Engineer: The binder covers a mostly helical surface rich in acidic side chains, with an isoleucine and a phenylalanine offering nonpolar footholds. It belongs to a DUF86 domain-containing protein from Cytophagales.

The target sequence is: MTAYTQQLEEFIQDVLITIHANIRDLEEKKSFADPEEHDYIDGRLFSYIEMMAVLRASARDAGIDPAAIGL

The starting design, an 88-residue minibinder, is: GLTEKEKRARKREIFEEVREPRAELDELRRGMVRVTLRAKFALEEAGNDEEARAAVEAEHAEFEKSYQKAMDEIQEGMRERMEAVDRE

This is the structural model for those sequences.
């Protein structure tokens, strides 16, 4: 395994960890959000869901099992 | 006791106050990912050496147990603070 390949895998995982953290933070905020904030938070969550779907589809097209890399 | 609006405001304050524990959780997750990648590369290097593979898997499993325990302790502390608001 080359140093470049290892760096790329670490970079990808760091990005995915950050995305998951953002989703978790939004879900937690929704549990104590005022009712008028719910549509905004839901909109943010739907954008992340759509982005994750794009990432999973791209991984499959590249021959990568999405589950194996945390998608 | 507190109204529902006051409880939400208090929980929002707590969420901001636990910023450092939340960051600690994220650092634990990053560390666990790094250890898991290291185990993957060690398994590739071990090839068909069954004893080497078993050692890598055992070490990774022990690390994962320690990781989950640390995660649970931090999360329980934050959860208790949030649940206490509901008893106000």
């Amino acid at each position: 395994m080359t140093a470049y390949t290892q760096q790329l895998e670490e970079f990808i995982q760091d990005v995915l960890i950050t995305i998951h953290a953002n989703i978790r933070d939004l879900e937690e905020k929704k549990s104590f959000a005022d009712p008028e904030e719910h549509d905004y938070i839901d909109g943010r969550l739907f954008s992340y869901i759509e982005m994750m779907a794009v990432l999973r589809a791209s991984a499959r097209d590249a021959g990568i099992d999405p589950a194996a890399i945390g998608l | 006791g507190l109204t529902e609006k006051e409880k939400r405001a208090r929980k929002r304050e707590i969420f901001e106050e636990v910023r450092e524990p939340r960051a600690e959780l994220d650092e634990l997750r990053r560390g666990m990912v790094r250890v898991t990648l290291r185990a993957k590369f060690a398994l590739e290097e071990a090839g068909n050496d069954e004893e080497a593979r078993a050692a890598v898997e055992a070490e990774h499993a022990e690390f994962e147990k320690s990781y989950q325990k640390a995660m649970d302790e931090i999360q329980e502390g934050m959860r208790e603070r949030m649940e206490a608001v509901d008893r106000e």

Analyst: The binder lays its first helix along that surface. Every structure and binding effect we discuss is predicted by computation rather than measured.

Engineer: What does Q75E do? Binder Q75, on the second helix, has no lasting contact with the target.

Analyst: The predicted effect is neutral, so Q75 stays. Glutamate also makes no steady contact, probably because the position is too remote.

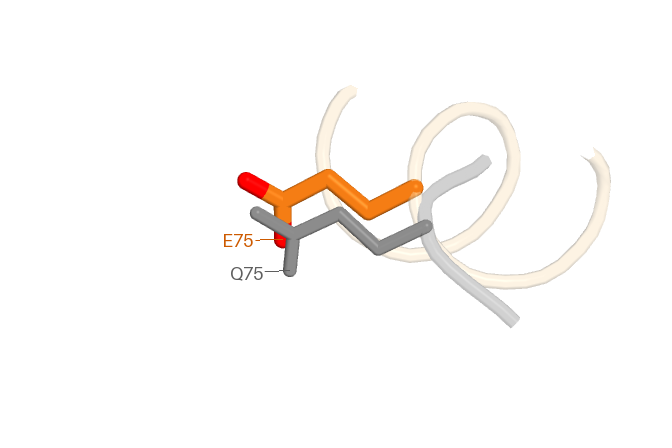
Q75E, with the old side chain gray and the new one orange; target residues, blue in other close-ups, are too distant to draw. Here and below, any dashes link polar atoms that lie close in one sampled model; the description keeps to bonds found in a majority of the models.

Engineer: On the first helix, R29 rests against the similarly charged target R24, and L37 against target E10. What about R29D/L37E?

Analyst: This mutant ranks worse. D29 touches target I17, binder E37 sits against target E9, and the binder's V33 and F41 lose packing. Repulsion between the glutamates may contribute, but neither mutation is isolated.

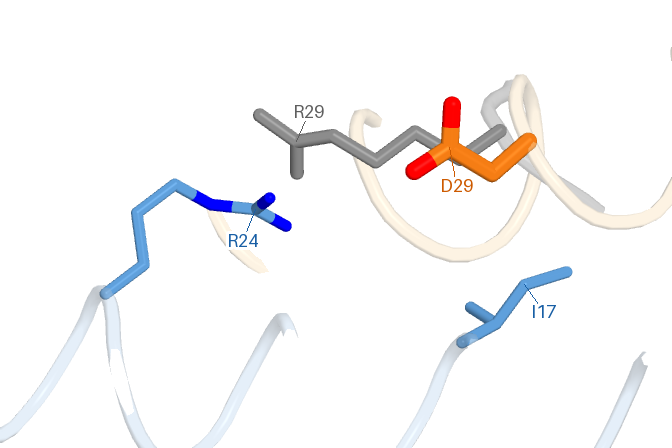
R29D with target I17 and R24.

Engineer: And V33T, where valine lies against target Q13 and I17?

Analyst: It ranks about the same and is not kept. Threonine touches both residues too, suggesting that a hydroxyl matters little when the shape is preserved.

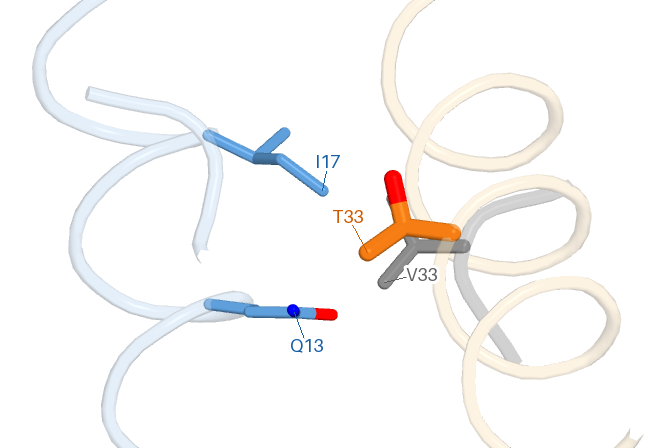
V33T with target Q13 and I17.

Engineer: F15 nestles among target D25, E28, K29 and F32. How does F15I fare?

Analyst: It is predicted to impair binding greatly. Isoleucine retains only F32, and binder R12 loses its salt bridge to target E37. The shorter, branched chain apparently cannot span the patch the ring covers.

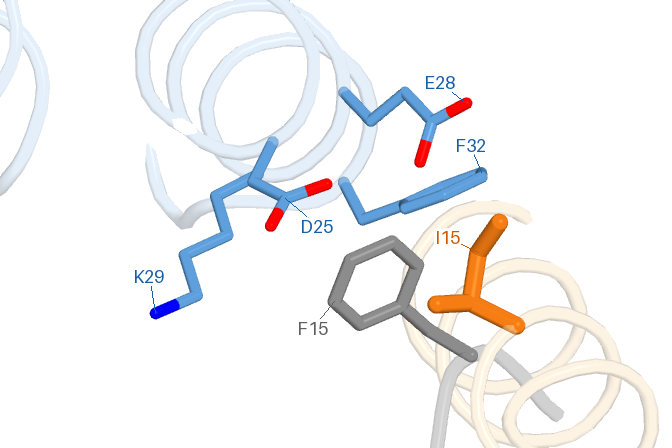
F15I with target D25, E28, K29 and F32.

Engineer: K11 also leans on target F32. What happens with K11T?

Analyst: The calculation disfavors it. Threonine still touches F32, but the binder's R8, R12 and F15 each give up a contact. Lysine's long stem may help seat that cluster.

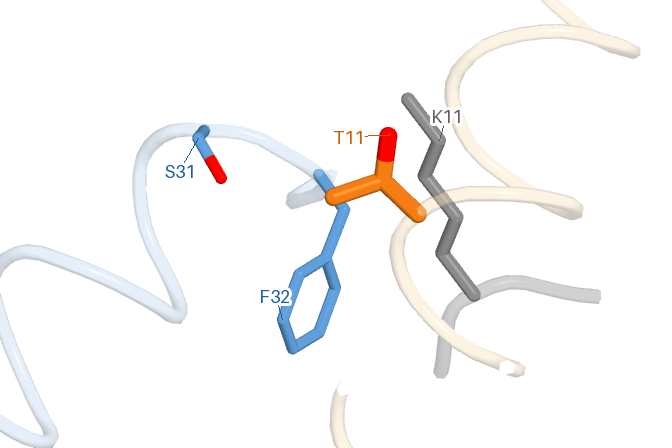
K11T with target S31 and F32.

Engineer: What about R8I? The arginine lies against target F32 and D34, forming a salt bridge with the latter.

Analyst: The predicted effect is strongly negative. Isoleucine keeps only F32, although binder R12 picks up a bridge to D34. This position seems to need reach and positive charge as well as packing.

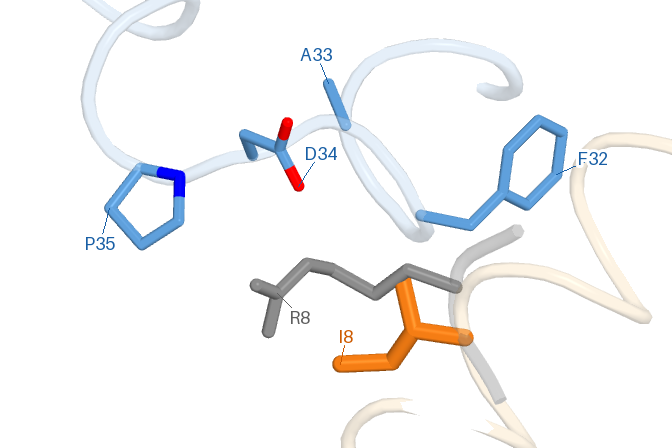
R8I with target F32, A33, D34 and P35.

Engineer: K11G/R22G changes the lysine on target F32 and the arginine paired with target D25. How does it rank?

Analyst: Far worse. The binder cannot be placed reliably, so there are no contacts to interpret. Glycines remove both side chains and may loosen the helix, but the blame cannot be divided.

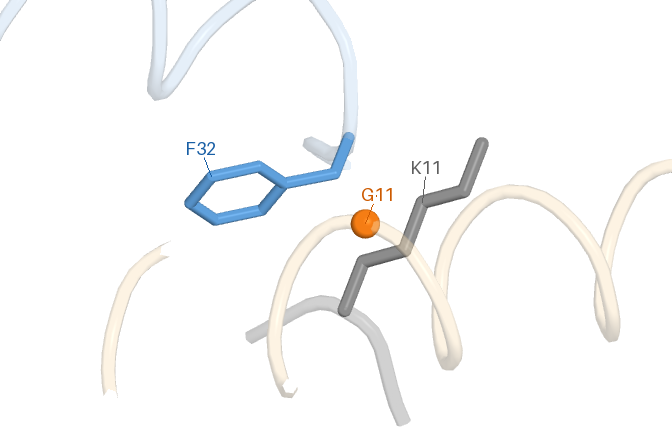
K11G with target F32.

Engineer: And R8V, at the arginine that meets target F32 and D34?

Analyst: It underperforms in silico. Like isoleucine, valine touches F32 but misses D34, which supports a role for arginine's salt bridge. The contacts do not clearly explain why valine costs less.

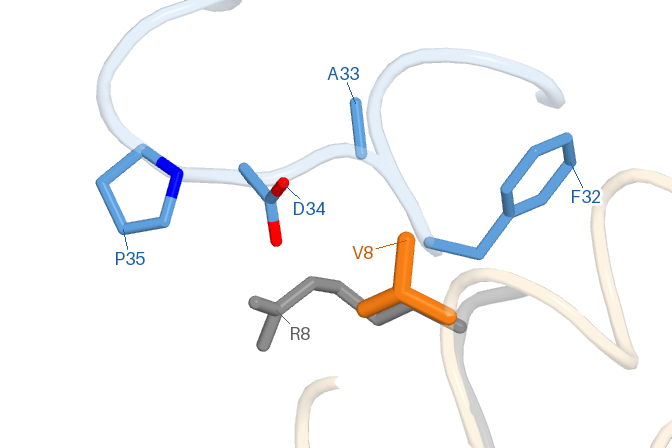
R8V with target F32, A33, D34 and P35.

Engineer: Toward the helix's other end, K40 forms a salt bridge with target E9. What does K40L do?

Analyst: It is heavily disfavored by the calculation, and no dependable bound arrangement emerges. Leucine cannot pair with the acid, so the loss of a charged anchor is a plausible cause.

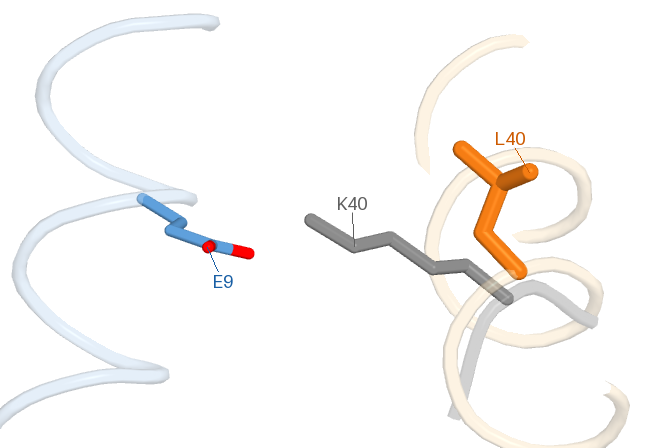
K40L, overlaid on the earlier design's pose, with target E9.

Engineer: How about K11I, at the lysine resting on target F32?

Analyst: The predicted effect is negative. Isoleucine keeps F32, but as with threonine, binder R8 loses packing against target D34, and binder F15 against target D25. Branching near the backbone may suit this helical site poorly.

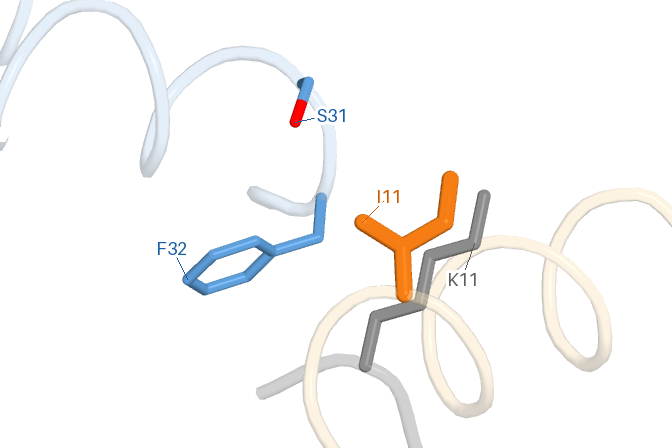
K11I with target S31 and F32.

Engineer: V33G removes the side chain touching target Q13 and I17. What follows?

Analyst: It is predicted to improve binding and becomes the best design so far. The glycine backbone hydrogen-bonds to Q13, which binder L37 now touches too. Binder R30 trades its salt bridge with target D14 for packing. Without the bulk of valine or threonine, the helix can probably settle closer.

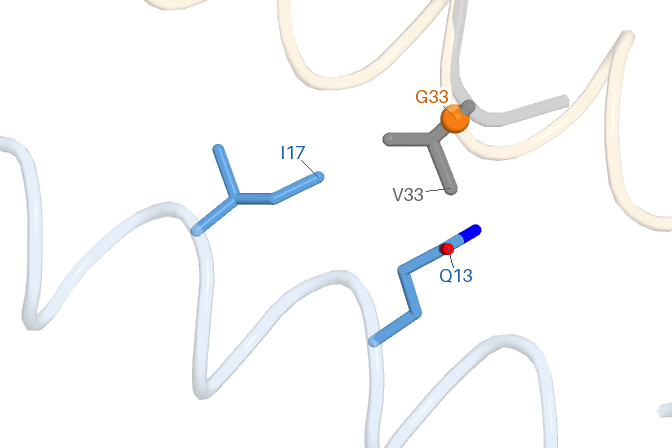
V33G with target Q13 and I17.

Engineer: With G33 carried forward, what does R22N do to the arginine bridging to target D25?

Analyst: That mutant ranks far worse. Asparagine holds no steady contact, and G33 loses its hydrogen bond. A long, positive side chain here may help align the whole helix.

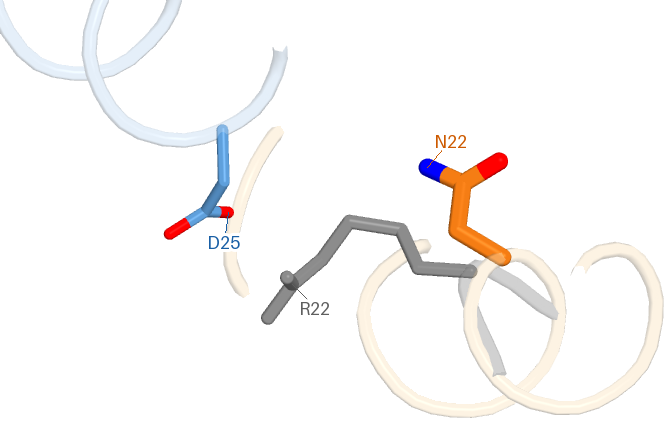
R22N with target D25.

Engineer: In the best design so far, R38 pairs with target E10. What about R38F?

Analyst: It is predicted to impair binding. The ring finds no lasting partner, and binder R34 loses its bridge to target D14. An uncharged aromatic seems a poor match for this acidic stretch.

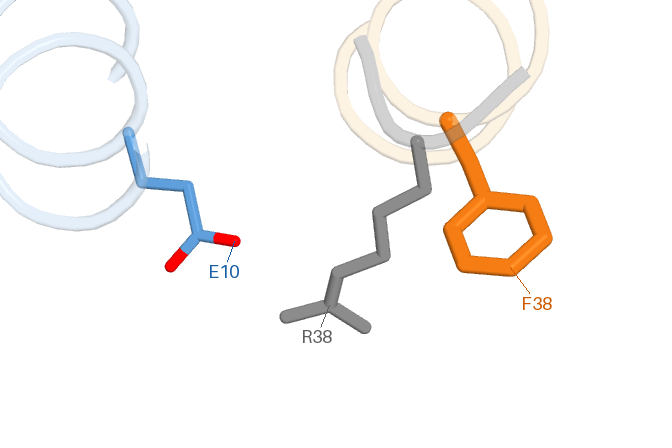
R38F with target E10.

Engineer: And G33R, where the glycine backbone bonds to target Q13?

Analyst: The calculation disfavors it. Arginine hydrogen-bonds to target Q13 and the backbone of target I69, so contacts alone do not explain the result. Its bulk may hinder the close approach that glycine allows.

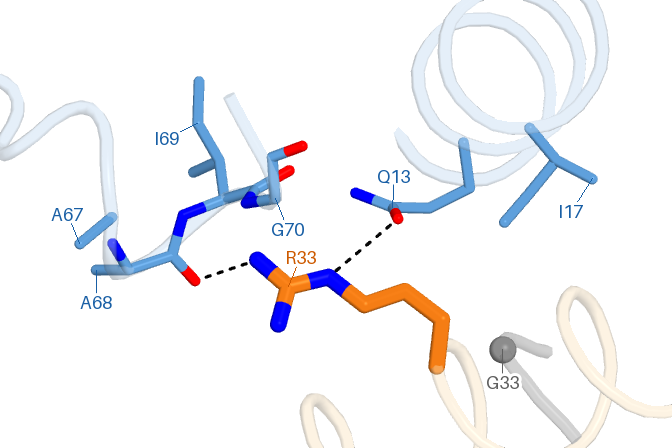
G33R with target Q13, I17, A67, A68, I69 and G70.

Engineer: How does F15Y/M82I fare? F15 contacts target D25, E28, K29 and F32, while M82, on the second helix, only grazes E28 and F32.

Analyst: It underperforms by a wide margin in silico. Tyrosine keeps the ring's partners and adds a hydrogen bond to D25, while I82 has no steady contact. Binder R8 loses packing against target D34, and R12 its bridge to target E37. The hydroxyl might shift that cluster, or isoleucine might disturb the binder's own packing; the effects cannot be separated.

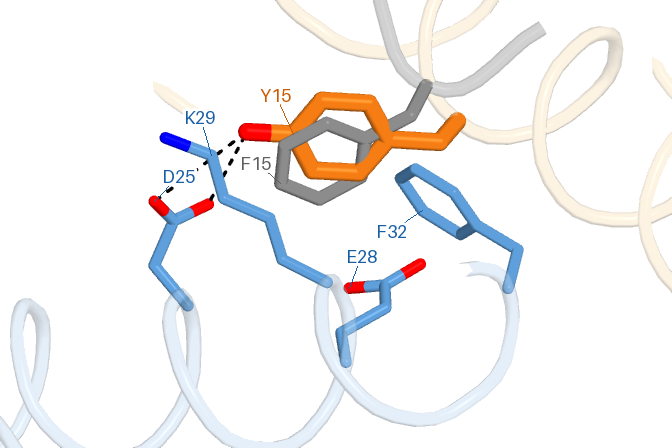
F15Y with target D25, E28, K29 and F32.

Engineer: D26 forms a salt bridge with target R24, and F41 now touches target Q6 and E9. What does D26L/F41Y do?

Analyst: It ranks better and becomes the best design so far. L26 gives up the bridge and lies against target I17. Y41 keeps the ring's contacts, reaches target M1 and hydrogen-bonds to E9. Nonpolar packing and the new bond could each help, though neither mutation can be credited alone.

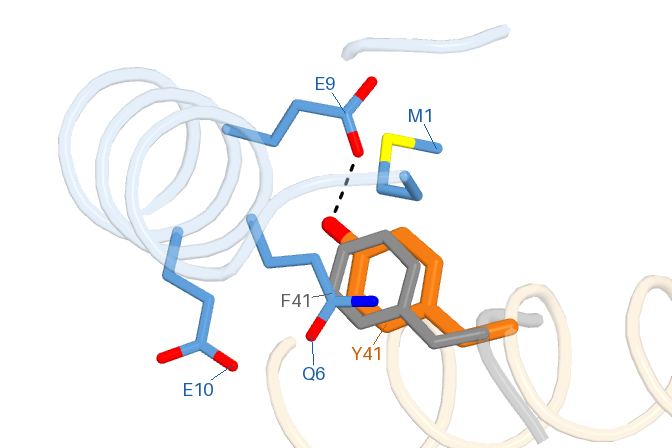
F41Y with target M1, Q6, E9 and E10.

Engineer: From there, what about Y41R, replacing the tyrosine on target M1, Q6 and E9?

Analyst: The ranking is essentially unchanged, so Y41 stays. Arginine touches Q6, hydrogen-bonds to its backbone and bridges to target E9 and E10, while binder K40 loses its bridge to E9. The gains and losses may cancel.

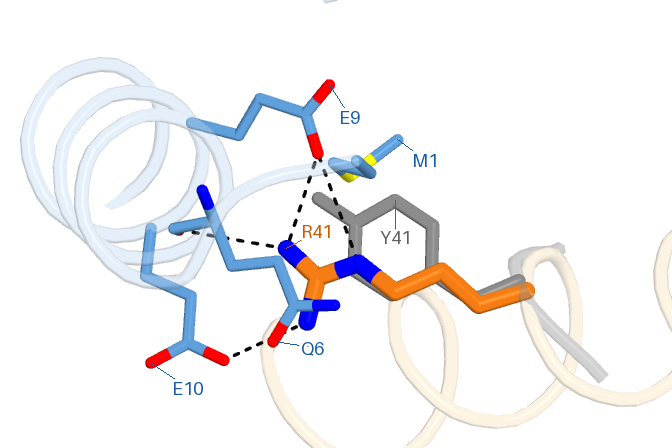
Y41R with target M1, Q6, E9 and E10.

Engineer: Which design is best overall?

Analyst: The one carrying D26L/V33G/F41Y, which ranks far better than the start and has a confidently predicted interface.

Its sequence is: GLTEKEKRARKREIFEEVREPRAELLELRRGMGRVTLRAKYALEEAGNDEEARAAVEAEHAEFEKSYQKAMDEIQEGMRERMEAVDRE

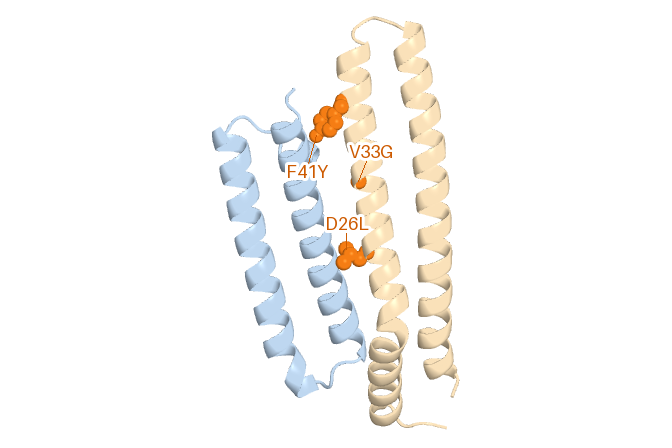
The final complex, with the target pale blue, the binder pale orange and side chains that differ from the start as orange spheres.

Engineer: What does this target want from a binder?

Analyst: The predictions favor a long helix that surrounds target F32 with R8, K11, R12 and the ring of F15. They also favor long, positive side chains facing the acids: binder R8, R12, R22, R34, R38 and K40 pair with target D34, E37, D25, D14, E10 and E9, respectively. Glycine is preferred at binder position 33, opposite target Q13. Leucine at 26 and tyrosine at 41 are favored together, with arginine about as good at 41.

The calculations argue against short, branched residues at binder positions 8, 11 and 15, bulk at 33, and uncharged replacements at 8, 22, 38 and 40. An acid beside target E9 is suspect too, though that evidence comes from a double mutant. Extra hydrogen bonds or salt bridges do not by themselves improve predicted binding, so each needs weighing against what it displaces.